# Designing a nanobody against a Brevibacterium DUF2218 domain-containing protein

The target, a DUF2218 domain-containing protein from Brevibacterium: MTEDNAAVAQTPETPTSPVNHHIPHTVESRALVPTERPGRYGKQLAAHMGRKVPATWDEVTQTGVITFFDEAARARLAATDDGLDMTMTAIDAAALDRFEWVLGIHLIRFGAREDMECHWIRSDGAPGTSQTPHDLEERAKEKAAQKEAAQQQES

The starting nanobody, numbered sequentially along its chain: QVQLQESGGGLVQAGGSLRLSCAASGSDGEPYFEDWDRQAPGKQRELVATILMQGYKYYADSVKGRFTISRDNAKNTVYLQMNSLKPEDTAVYYCNADISGSSGDFRDYWGQGTQVTVSS

The two are predicted to dock like this:
């Protein structure tokens, strides 16, 4: 009883999460990207993302995990005979949209010589996002147009 | 050679505001992924805010509602507007950009960091 000794918690130092504010992952999507080098690209993705967010690659199992931004999304990578298999879970559909794009755009740039495309399918069967070389080309055109417009305004 | 230069750090009282800038020069590619990270003494570097090439933005819970990341594509500059600053925001702030090179490989570029000190 008195062992609490002024256990009035007026200045909690490091709350171990006053509530588990971890938001559960309620949505999922998957992409299977055909390639003859799924382990190479999976490892490359994990290593690259690991400079920004927690990421691991297991050489024995040929699988990886990437955890985005306070667990807003988590991706699991697996090298399979059919290609690189990626499964993503996230806190909501907006997070799926964003992190599908992050992984897919990096993968198709890494595999540009193979003309890779990445197409995500949501767990309810609906289409997720897609990342293609055409999308990269369109983005570059938009950026160039914006740069030219800005230069015209400066003159 | 891509270079990132942060500016705008300094000493400010709690409740104050600062705006950090990260100007990129020498870029021959487009950034897909741009971050502000911070590292307080004795702590691991943590992500503060992210802006994706398509304009999506993400914030750490500890700064959500107080910090705003933005990008001026014409100036190749990313900003972090920091309002309602708290002593626990004291850290060196680093900008980072994930830029695709001509060889199809992505490279992370980091700035040198700018000190933000929030006094109580």
């Amino acid at each position: 009883m008195t062992e609490d000794n002024a256990a009035v918690a007026q200045t909690p130092e490091t709350p171990t999460s006053p509530v588990n504010h971890h938001i559960p992952h309620t949505v999922e999507s998957r992409a299977l990207v055909p390639t003859e080098r799924p382990g190479r690209y999976g490892k490359q993705l994990a290593a690259h993302m690991g400079r920004k967010v927690p990421a691991t690659w297991d050489e024995v199992t040929q699988t990886g995990v990437i955890t985005f931004f306070d667990e807003a999304a988590r991706a699991r990578l697996a090298a399979t005979d059919d290609g690189l298999d990626m499964t993503m879970t996230a806190i909501d559909a907006a997070a799926l949209d964003r992190f599908e794009w992050v992984l897919g755009i990096h993968l198709i740039r890494f595999g540009a010589r193979e003309d890779m495309e990445c197409h995500w399918i949501r767990s309810d069967g609906a289409p997720g996002t897609s990342q293609t070389p055409h999308d990269l080309e369109e983005r570059a055109k938009e950026k160039a147009a914006q740069k030219e417009a800005a230069q015209q305004q400066e003159s | 050679q891509v270079q990132l230069q942060e500016s705008g750090g300094g000493l400010v009282q709690a409740g104050g505001s600062l705006r950090l800038s990260c100007a990129a020069s020498g870029s021959d590619g487009e950034p897909y992924f741009e971050d502000w990270d911070r590292q307080a003494p004795g702590k691991q570097r943590e992500l503060v805010a992210t802006i994706l090439m398509q304009g999506y933005k993400y914030y750490a819970d500890s700064v959500k509602g107080r910090f705003t990341i933005s990008r001026d594509n014409a100036k190749n500059t990313v900003y972090l507007q920091m309002n309602s600053l708290k002593p626990e925001d004291t850290a060196v702030y680093y900008c980072n950009a994930d830029i695709s090179g001509s060889s199809g490989d992505f490279r992370d570029y980091w700035g040198q960091g700018t000190q933000v000190t929030v006094s109580s």

All structures and effects on binding here are computed predictions, not measurements.

1. Would I regret ordering the binder with threonine 50 to lysine, aspartate 98 to glutamate and serine 100 to glutamine? Result: Probably; predicted binding is far worse, so the starting nanobody remains the parent sequence. In the parent, Thr50 in CDR2 rests against target Phe69, while in CDR3 Asp98 hydrogen-bonds to target His48 and His106, and Ser100 to target Arg109. The mutant cannot be placed reliably. A charged lysine may suit the Phe69 surface poorly, but its effect is not isolated.

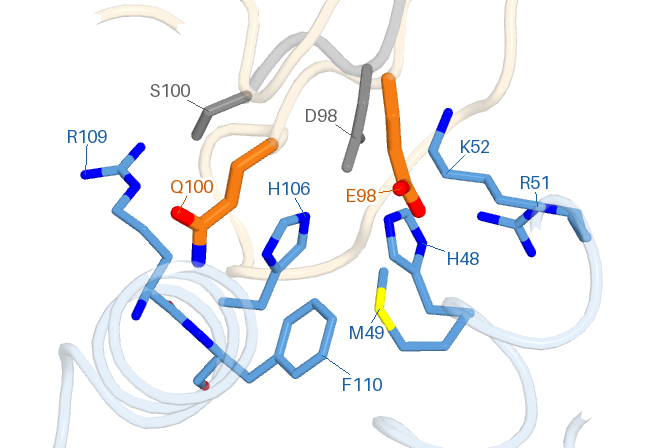
Aspartate 98 to glutamate and serine 100 to glutamine are overlaid on the parent pose, with old side chains gray, new ones orange and target residues, including His48, His106 and Arg109, blue. The close-ups each come from a single predicted structure, whose polar contacts are dashed; only those that persist from model to model count as bonds in the text.

2. Is my colleague right to expect poorer binding from aspartate 28 to isoleucine with phenylalanine 106 to valine? Result: Yes, predicted binding is weaker, and the parent stays. Binder Asp28 in CDR1 has no stable contact, whereas Phe106 in CDR3 lies against target His48, His106, Arg109 and Phe110. No dependable complex emerges, perhaps because valine cannot fill the ring's space in this pose.

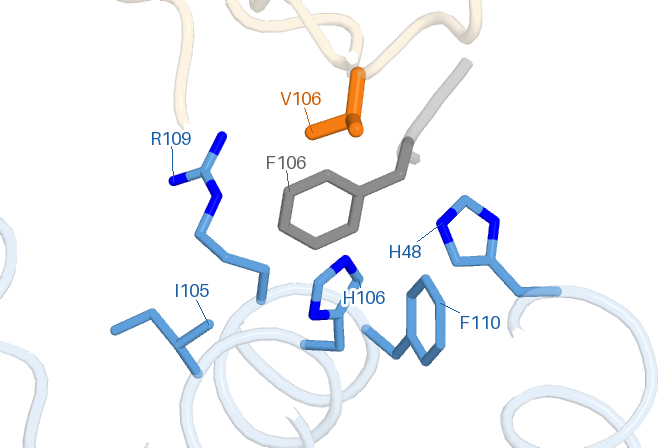
Phenylalanine 106 to valine is overlaid on the parent pose near target His106, Arg109 and Phe110.

3. I'm curious: do aspartate 28 to isoleucine, aspartate 98 to glutamate and aspartate 105 to glycine tighten the predicted hold on the target? Result: Yes, modelled binding is firmer, and this becomes the parent sequence. Binder Ile28 finds no lasting partner, Glu98 keeps the hydrogen bonds to target His48 and His106, and Gly105 gains a backbone-to-backbone hydrogen bond with target Arg109. Binder Asp108 loses its salt bridge to target Lys52. Glycine's flexibility may help CDR3 settle against the helix, though no single mutation can take the credit.

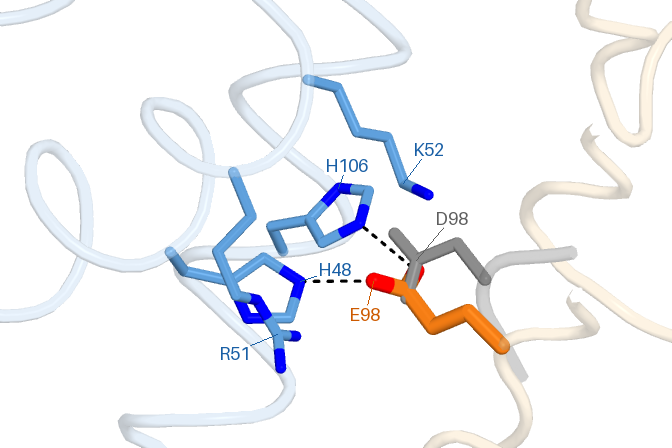
Aspartate 98 to glutamate is shown with target His48, Arg51, Lys52 and His106.

4. Are serine 103 to leucine and phenylalanine 106 to tyrosine mutations I'd regret ordering? Result: Probably; computed binding falls sharply, and both are dropped. Binder Ser103 in CDR3 has no regular contact, while Phe106 nestles among target His48, His106, Arg109 and Phe110. The mutant's placement is uncertain, but that site may not accommodate tyrosine's added hydroxyl.

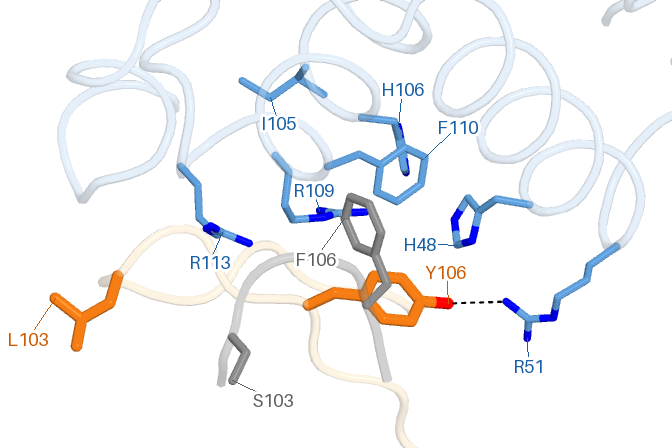
Phenylalanine 106 to tyrosine and serine 103 to leucine appear with target His106, Arg109, Phe110 and Arg113.

5. Do serine 100 to alanine, glycine 104 to alanine and glycine 105 to isoleucine weaken predicted binding, as my colleague thinks? Result: Yes, the prediction is worse, and the parent stands. In CDR3, Ala100 still grazes target Arg109 and Ala104 now leans on it, but Ile105 loses the backbone hydrogen bond. Binder Tyr32 and Glu98 gain packing against target His106, while Glu30 leaves target Lys143. The added packing apparently fails to repay the losses.

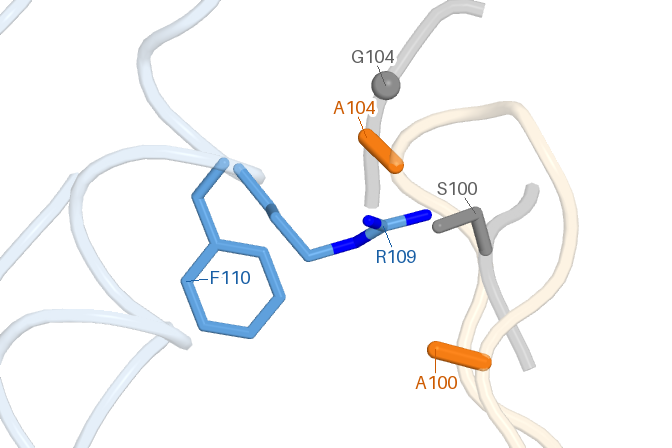
Glycine 104 to alanine and serine 100 to alanine appear with target Arg109 and Phe110.

6. Should I expect a firmer hold from tyrosine 32 to phenylalanine, tyrosine 56 to phenylalanine and glutamate 98 to arginine? Result: No, the predicted hold is much looser, and none is kept. In the parent, Tyr32 (CDR1) meets target Ile105, Tyr56 (CDR2) meets target Arg98, and Glu98 bonds to target His48 and His106. No trustworthy arrangement is found; arginine plausibly brings an unwelcome positive charge near target Arg51 and Lys52.

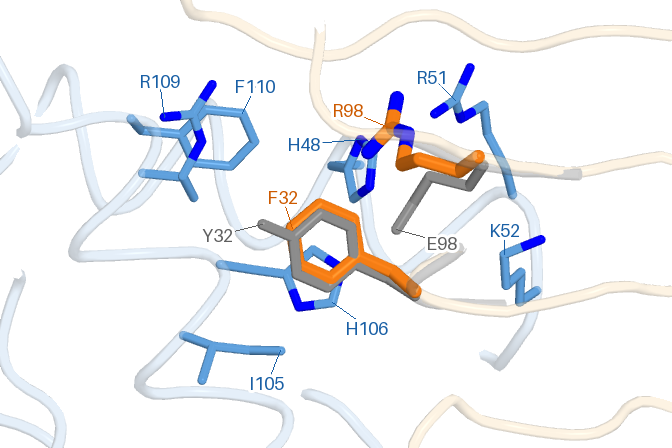
Glutamate 98 to arginine and tyrosine 32 to phenylalanine are overlaid on the parent pose near target His48, Ile105 and His106.

7. Would I be sorry to order glutamate 30 to tyrosine, serine 100 to leucine and glycine 104 to methionine? Result: Probably; modelled binding is far worse, so the parent is retained. Binder Glu30 in CDR1 ordinarily touches target Lys143, and Ser100 and Gly104 skim target Arg109. The mutant has no clear pose. Bulky, uncharged side chains may be poor partners for these basic residues.

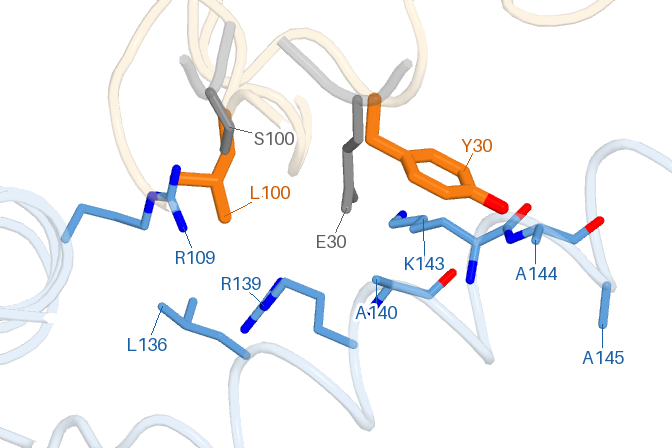
Serine 100 to leucine and glutamate 30 to tyrosine are overlaid on the parent pose near target Arg109, Arg139 and Lys143.

8. My colleague expects poorer binding from tyrosine 32 to phenylalanine, glutamine 54 to asparagine and serine 100 to alanine; do you agree? Result: Your colleague is right; predicted binding declines, and the parent stays. Each new residue keeps its predecessor's contacts: Phe32 with target Ile105, Asn54 in CDR2 with target Trp101 and the Arg98 backbone, and Ala100 faintly with target Arg109. However, binder Tyr58 loses its hydrogen bond to target Arg98 and its packing against Arg98 and Phe99, suggesting an indirect cost.

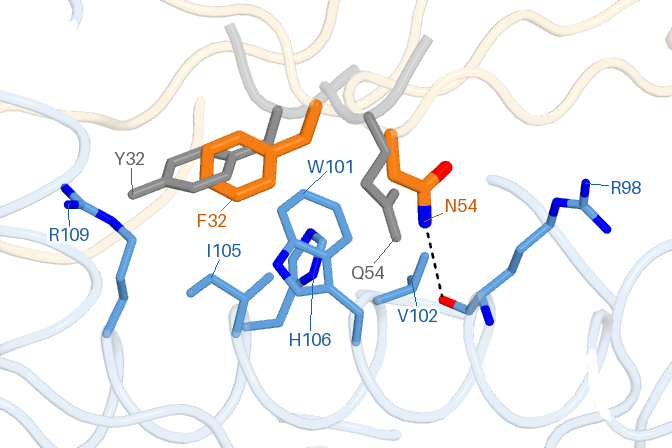
Glutamine 54 to asparagine and tyrosine 32 to phenylalanine appear with target Arg98, Trp101 and Ile105.

9. I'd appreciate your insight: do glutamine 54 to isoleucine and serine 100 to glutamine strengthen the modelled grip? Result: No, it is predicted to be much weaker, and both are discarded. Binder Gln54 lies against target Trp101 and hydrogen-bonds to the target's Arg98 backbone, while Ser100 brushes target Arg109. Isoleucine's side chain cannot hydrogen-bond, which may matter, but the new contacts cannot be read reliably.

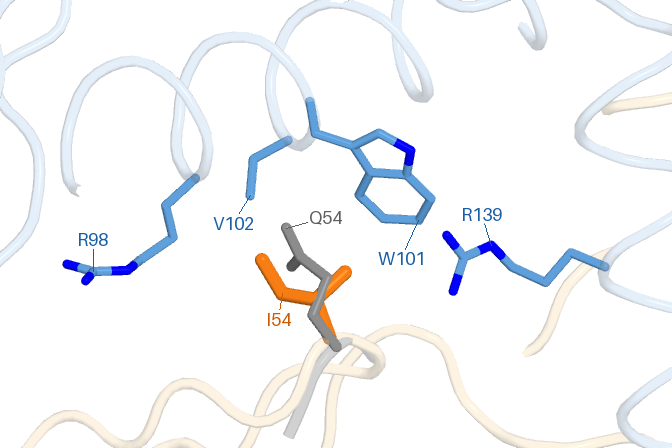
Glutamine 54 to isoleucine is overlaid on the parent pose near target Arg98 and Trp101.

10. Would I regret a design with tyrosine 56 to arginine, glutamate 98 to tryptophan and aspartate 108 to alanine? Result: Probably; computed binding is far poorer, and the parent stands. The design replaces the ring beside target Arg98, the hydrogen-bond partner of target His48 and His106, and the CDR3 acid that forms a salt bridge with target Arg51. It has no credible placement, possibly because this basic surface needs those acids.

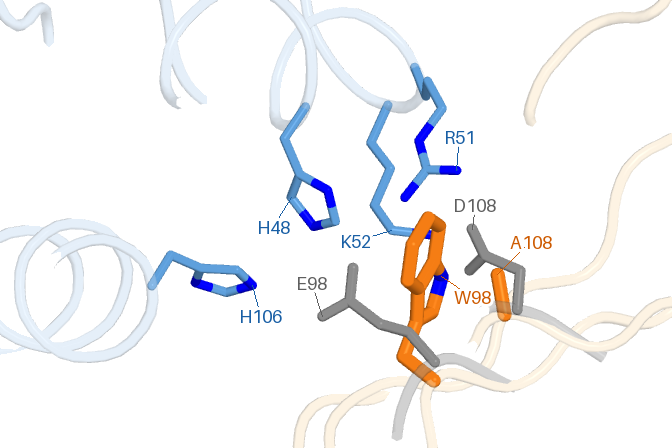
Glutamate 98 to tryptophan and aspartate 108 to alanine are overlaid on the parent pose near target His48, Arg51 and His106.

11. Is it true, as my colleague thinks, that tyrosine 59 to arginine with aspartate 108 to leucine lowers predicted binding? Result: Yes, by a large margin, and neither is kept. Binder Tyr59 in CDR2 only grazes target Asp70, whereas Asp108 pairs with target Arg51. The mutant's pose is unresolved, but losing that salt bridge is a reasonable suspect.

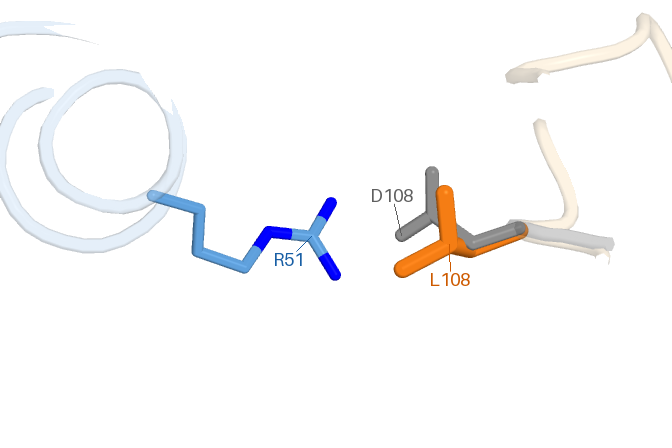
Aspartate 108 to leucine is overlaid on the parent pose beside target Arg51.

12. Is the target expected to be held more firmly with phenylalanine 33 to tyrosine and phenylalanine 106 to tyrosine? Result: No, much less firmly in the prediction, so the parent remains. Binder Phe33 in CDR1 sits among target Met49, Lys52, Phe69 and His106, and Phe106 against target His48, His106, Arg109 and Phe110. No convincing complex forms. Burying a hydroxyl without a partner is costly and could explain trouble at either site.

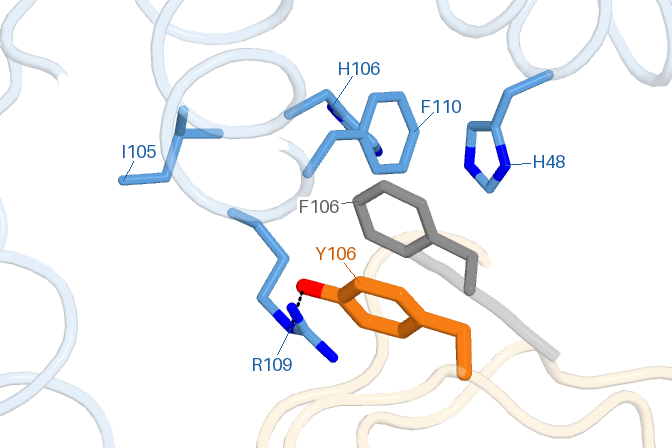
Phenylalanine 106 to tyrosine is shown with target His48, His106, Arg109 and Phe110.

13. Is glycine 104 to threonine with aspartate 108 to phenylalanine an order I'd regret? Result: Probably; predicted binding drops steeply, and both are set aside. In the parent, Gly104 lightly touches target Arg109 and Asp108 bridges to target Arg51. The mutant cannot be positioned with confidence, but another setback without Asp108 suggests that its charge matters.

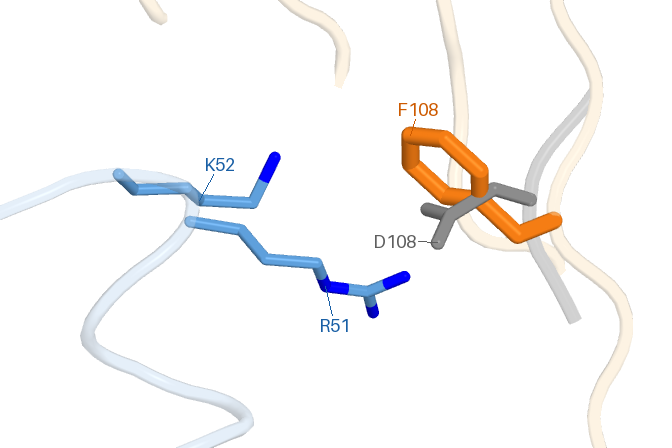
Aspartate 108 to phenylalanine is overlaid on the parent pose near target Arg51 and Lys52.

14. Is my colleague right to expect weaker binding from glycine 29 to leucine, tyrosine 32 to phenylalanine and methionine 53 to phenylalanine? Result: No, predicted binding is stronger, and this becomes the parent sequence. In CDR1, Leu29 has no persistent contact and Phe32 still meets target Ile105. In CDR2, Phe53 keeps target Trp101 and Arg139 and adds Val102 and Ile105. The pose shifts, bringing binder Leu52 against target Phe69 and Phe99 and taking binder Gln54 off target Trp101. Broader hydrophobic packing plausibly explains the combined gain.

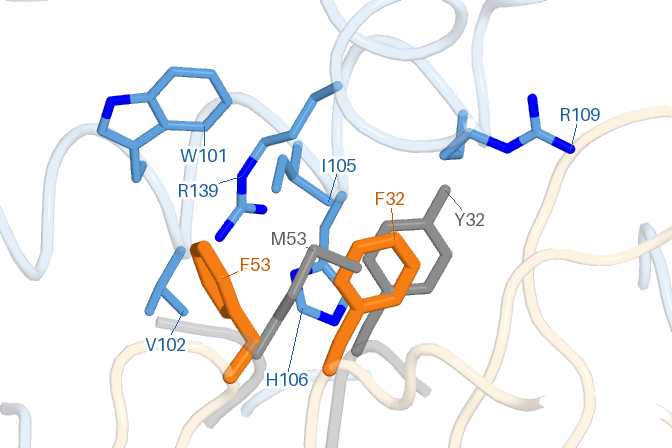
Methionine 53 to phenylalanine and tyrosine 32 to phenylalanine appear with target Trp101, Val102 and Ile105.

15. I'm curious: do tyrosine 58 to arginine and phenylalanine 106 to valine give a firmer predicted hold? Result: Yes, modelled binding improves, and this becomes the parent sequence. In CDR2, Tyr58 contacts target Phe69, Asp70, Arg98 and Phe99; Arg58 instead hydrogen-bonds to the target's Lys52 backbone and lies along its Val53, Pro54 and Phe69. Binder Val106 trades packing with target His106, Arg109 and Phe110 for contact with Ile105 and a backbone hydrogen bond to Arg109. As the pose shifts, binder Tyr56 gains target Phe69 and Phe99, Phe53 moves from target Trp101 to Arg98, Leu47 leaves target Phe69, and Leu52 leaves target Arg98. This reseating may explain why valine is accommodated here, unlike in design 2.

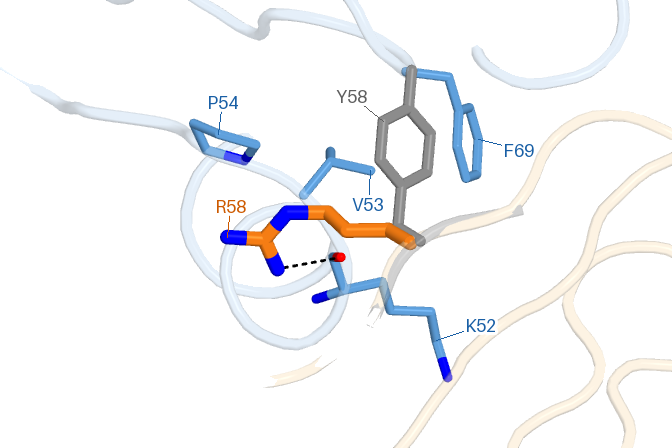
Tyrosine 58 to arginine appears with target Lys52, Val53, Pro54 and Phe69, the old binder overlaid on the new pose.

16. Would I regret ordering leucine 52 to glycine, phenylalanine 53 to histidine and tyrosine 56 to leucine? Result: Probably; computed binding is far worse, and the parent stays. Together these CDR2 residues cover target Phe69, Ala72, Arg98, Phe99 and Val102. The mutant finds no reliable seat, probably because smaller or more polar side chains cover this largely hydrophobic patch poorly.

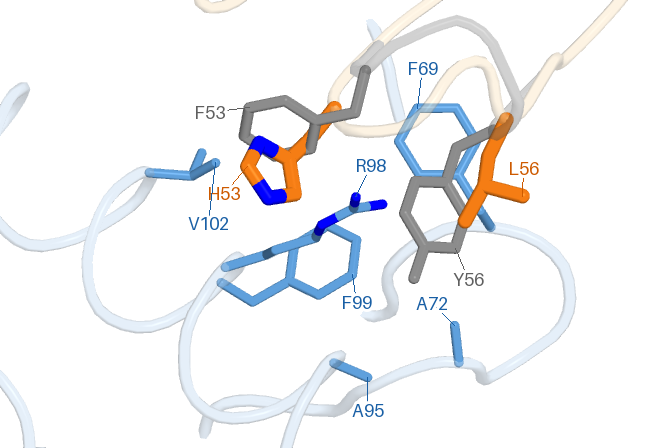
Phenylalanine 53 to histidine and tyrosine 56 to leucine are overlaid on the parent pose near target Phe69, Phe99 and Val102.

17. Do proline 31 to isoleucine, glutamine 54 to alanine and glycine 55 to aspartate reduce modelled binding, as my colleague believes? Result: No, predicted binding is comparable, and the parent is retained. Binder Pro31 in CDR1 and Gln54 and Gly55 in CDR2 have no stable contacts. Of their replacements, only Asp55 gains one, a salt bridge to target Arg98, while binder Phe33 loses target His106. These changes may cancel out.

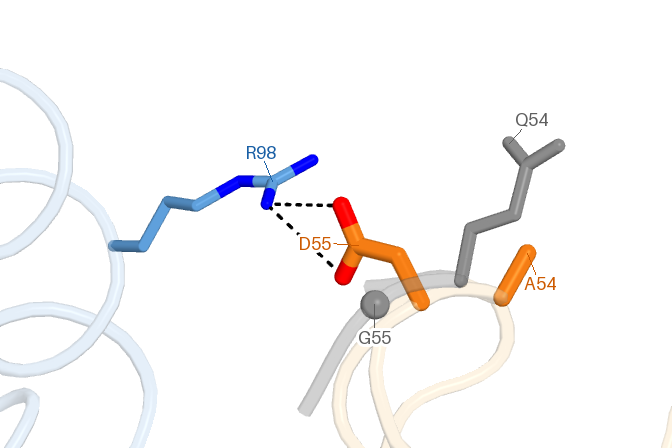
Glycine 55 to aspartate and glutamine 54 to alanine appear with target Arg98.

18. In your view, should glycine 55 to aspartate with serine 100 to glycine tighten the predicted grip? Result: No, the modelled grip is looser, and neither is kept. Binder Asp55 again bridges to target Arg98, but Gly100 loses serine's slight touch on target Ile105, and binder Val106 also leaves Ile105. Comparison with design 17 points tentatively to glycine, which may make this part of CDR3 too flexible.

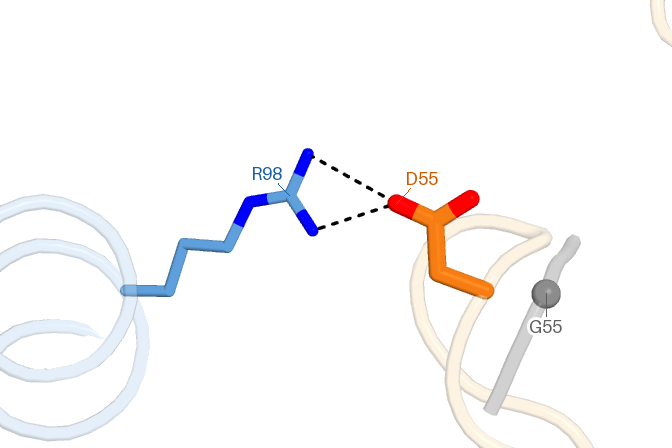
Glycine 55 to aspartate is shown with target Arg98.

The best design overall is design 15, which has a confidently modelled interface and is predicted to bind far better than the start. It carries Ile28, Leu29, Phe32, Phe53, Arg58, Glu98, Gly105 and Val106.

Its sequence: QVQLQESGGGLVQAGGSLRLSCAASGSILEPFFEDWDRQAPGKQRELVATILFQGYKRYADSVKGRFTISRDNAKNTVYLQMNSLKPEDTAVYYCNAEISGSSGGVRDYWGQGTQVTVSS

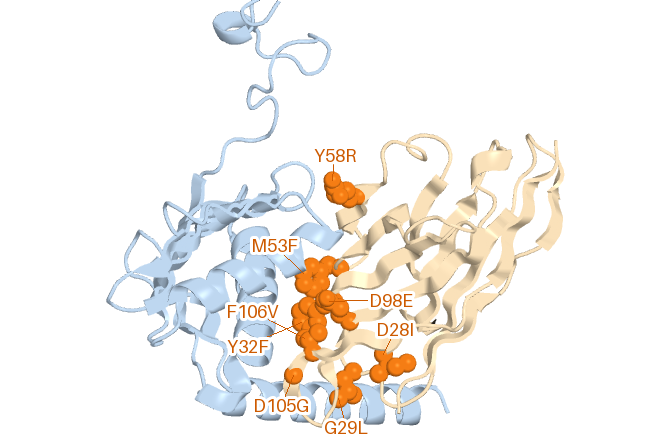
The whole final complex shows the target in pale blue, the binder in pale orange and side chains that differ from the start as orange spheres.

The predictions favor a binder that covers target Phe69, Phe99, Val102 and Ile105 with aromatic and hydrophobic side chains, here Phe32, Phe33, Leu52, Phe53, Tyr56 and Val106. Binder Arg58 extends the interface along the target's Val53 and Pro54 loop, and in the final pose binder Leu29 reaches target Ala140, Lys143 and Ala144.

Around that core, they favor acidic and polar partners for the target's histidines and basic residues. Binder Glu98 hydrogen-bonds to target His48 and His106, Asp35 and Asn96 engage target Lys52, and Glu30 pairs with target Arg139. Binder Asp108 pairs with target Arg109, or with Arg51 in earlier poses. Glycine appears to suit binder position 105.

The predictions disfavor removing the binder's acid at 98 or 108, placing tyrosine at 106, replacing Ser100, enlarging Gly104 or stripping down the hydrophobic face of CDR2. Each of these lessons comes from mutations made in combination, and as valine at 106 suggests, a side chain's value can change with its neighbors and the pose.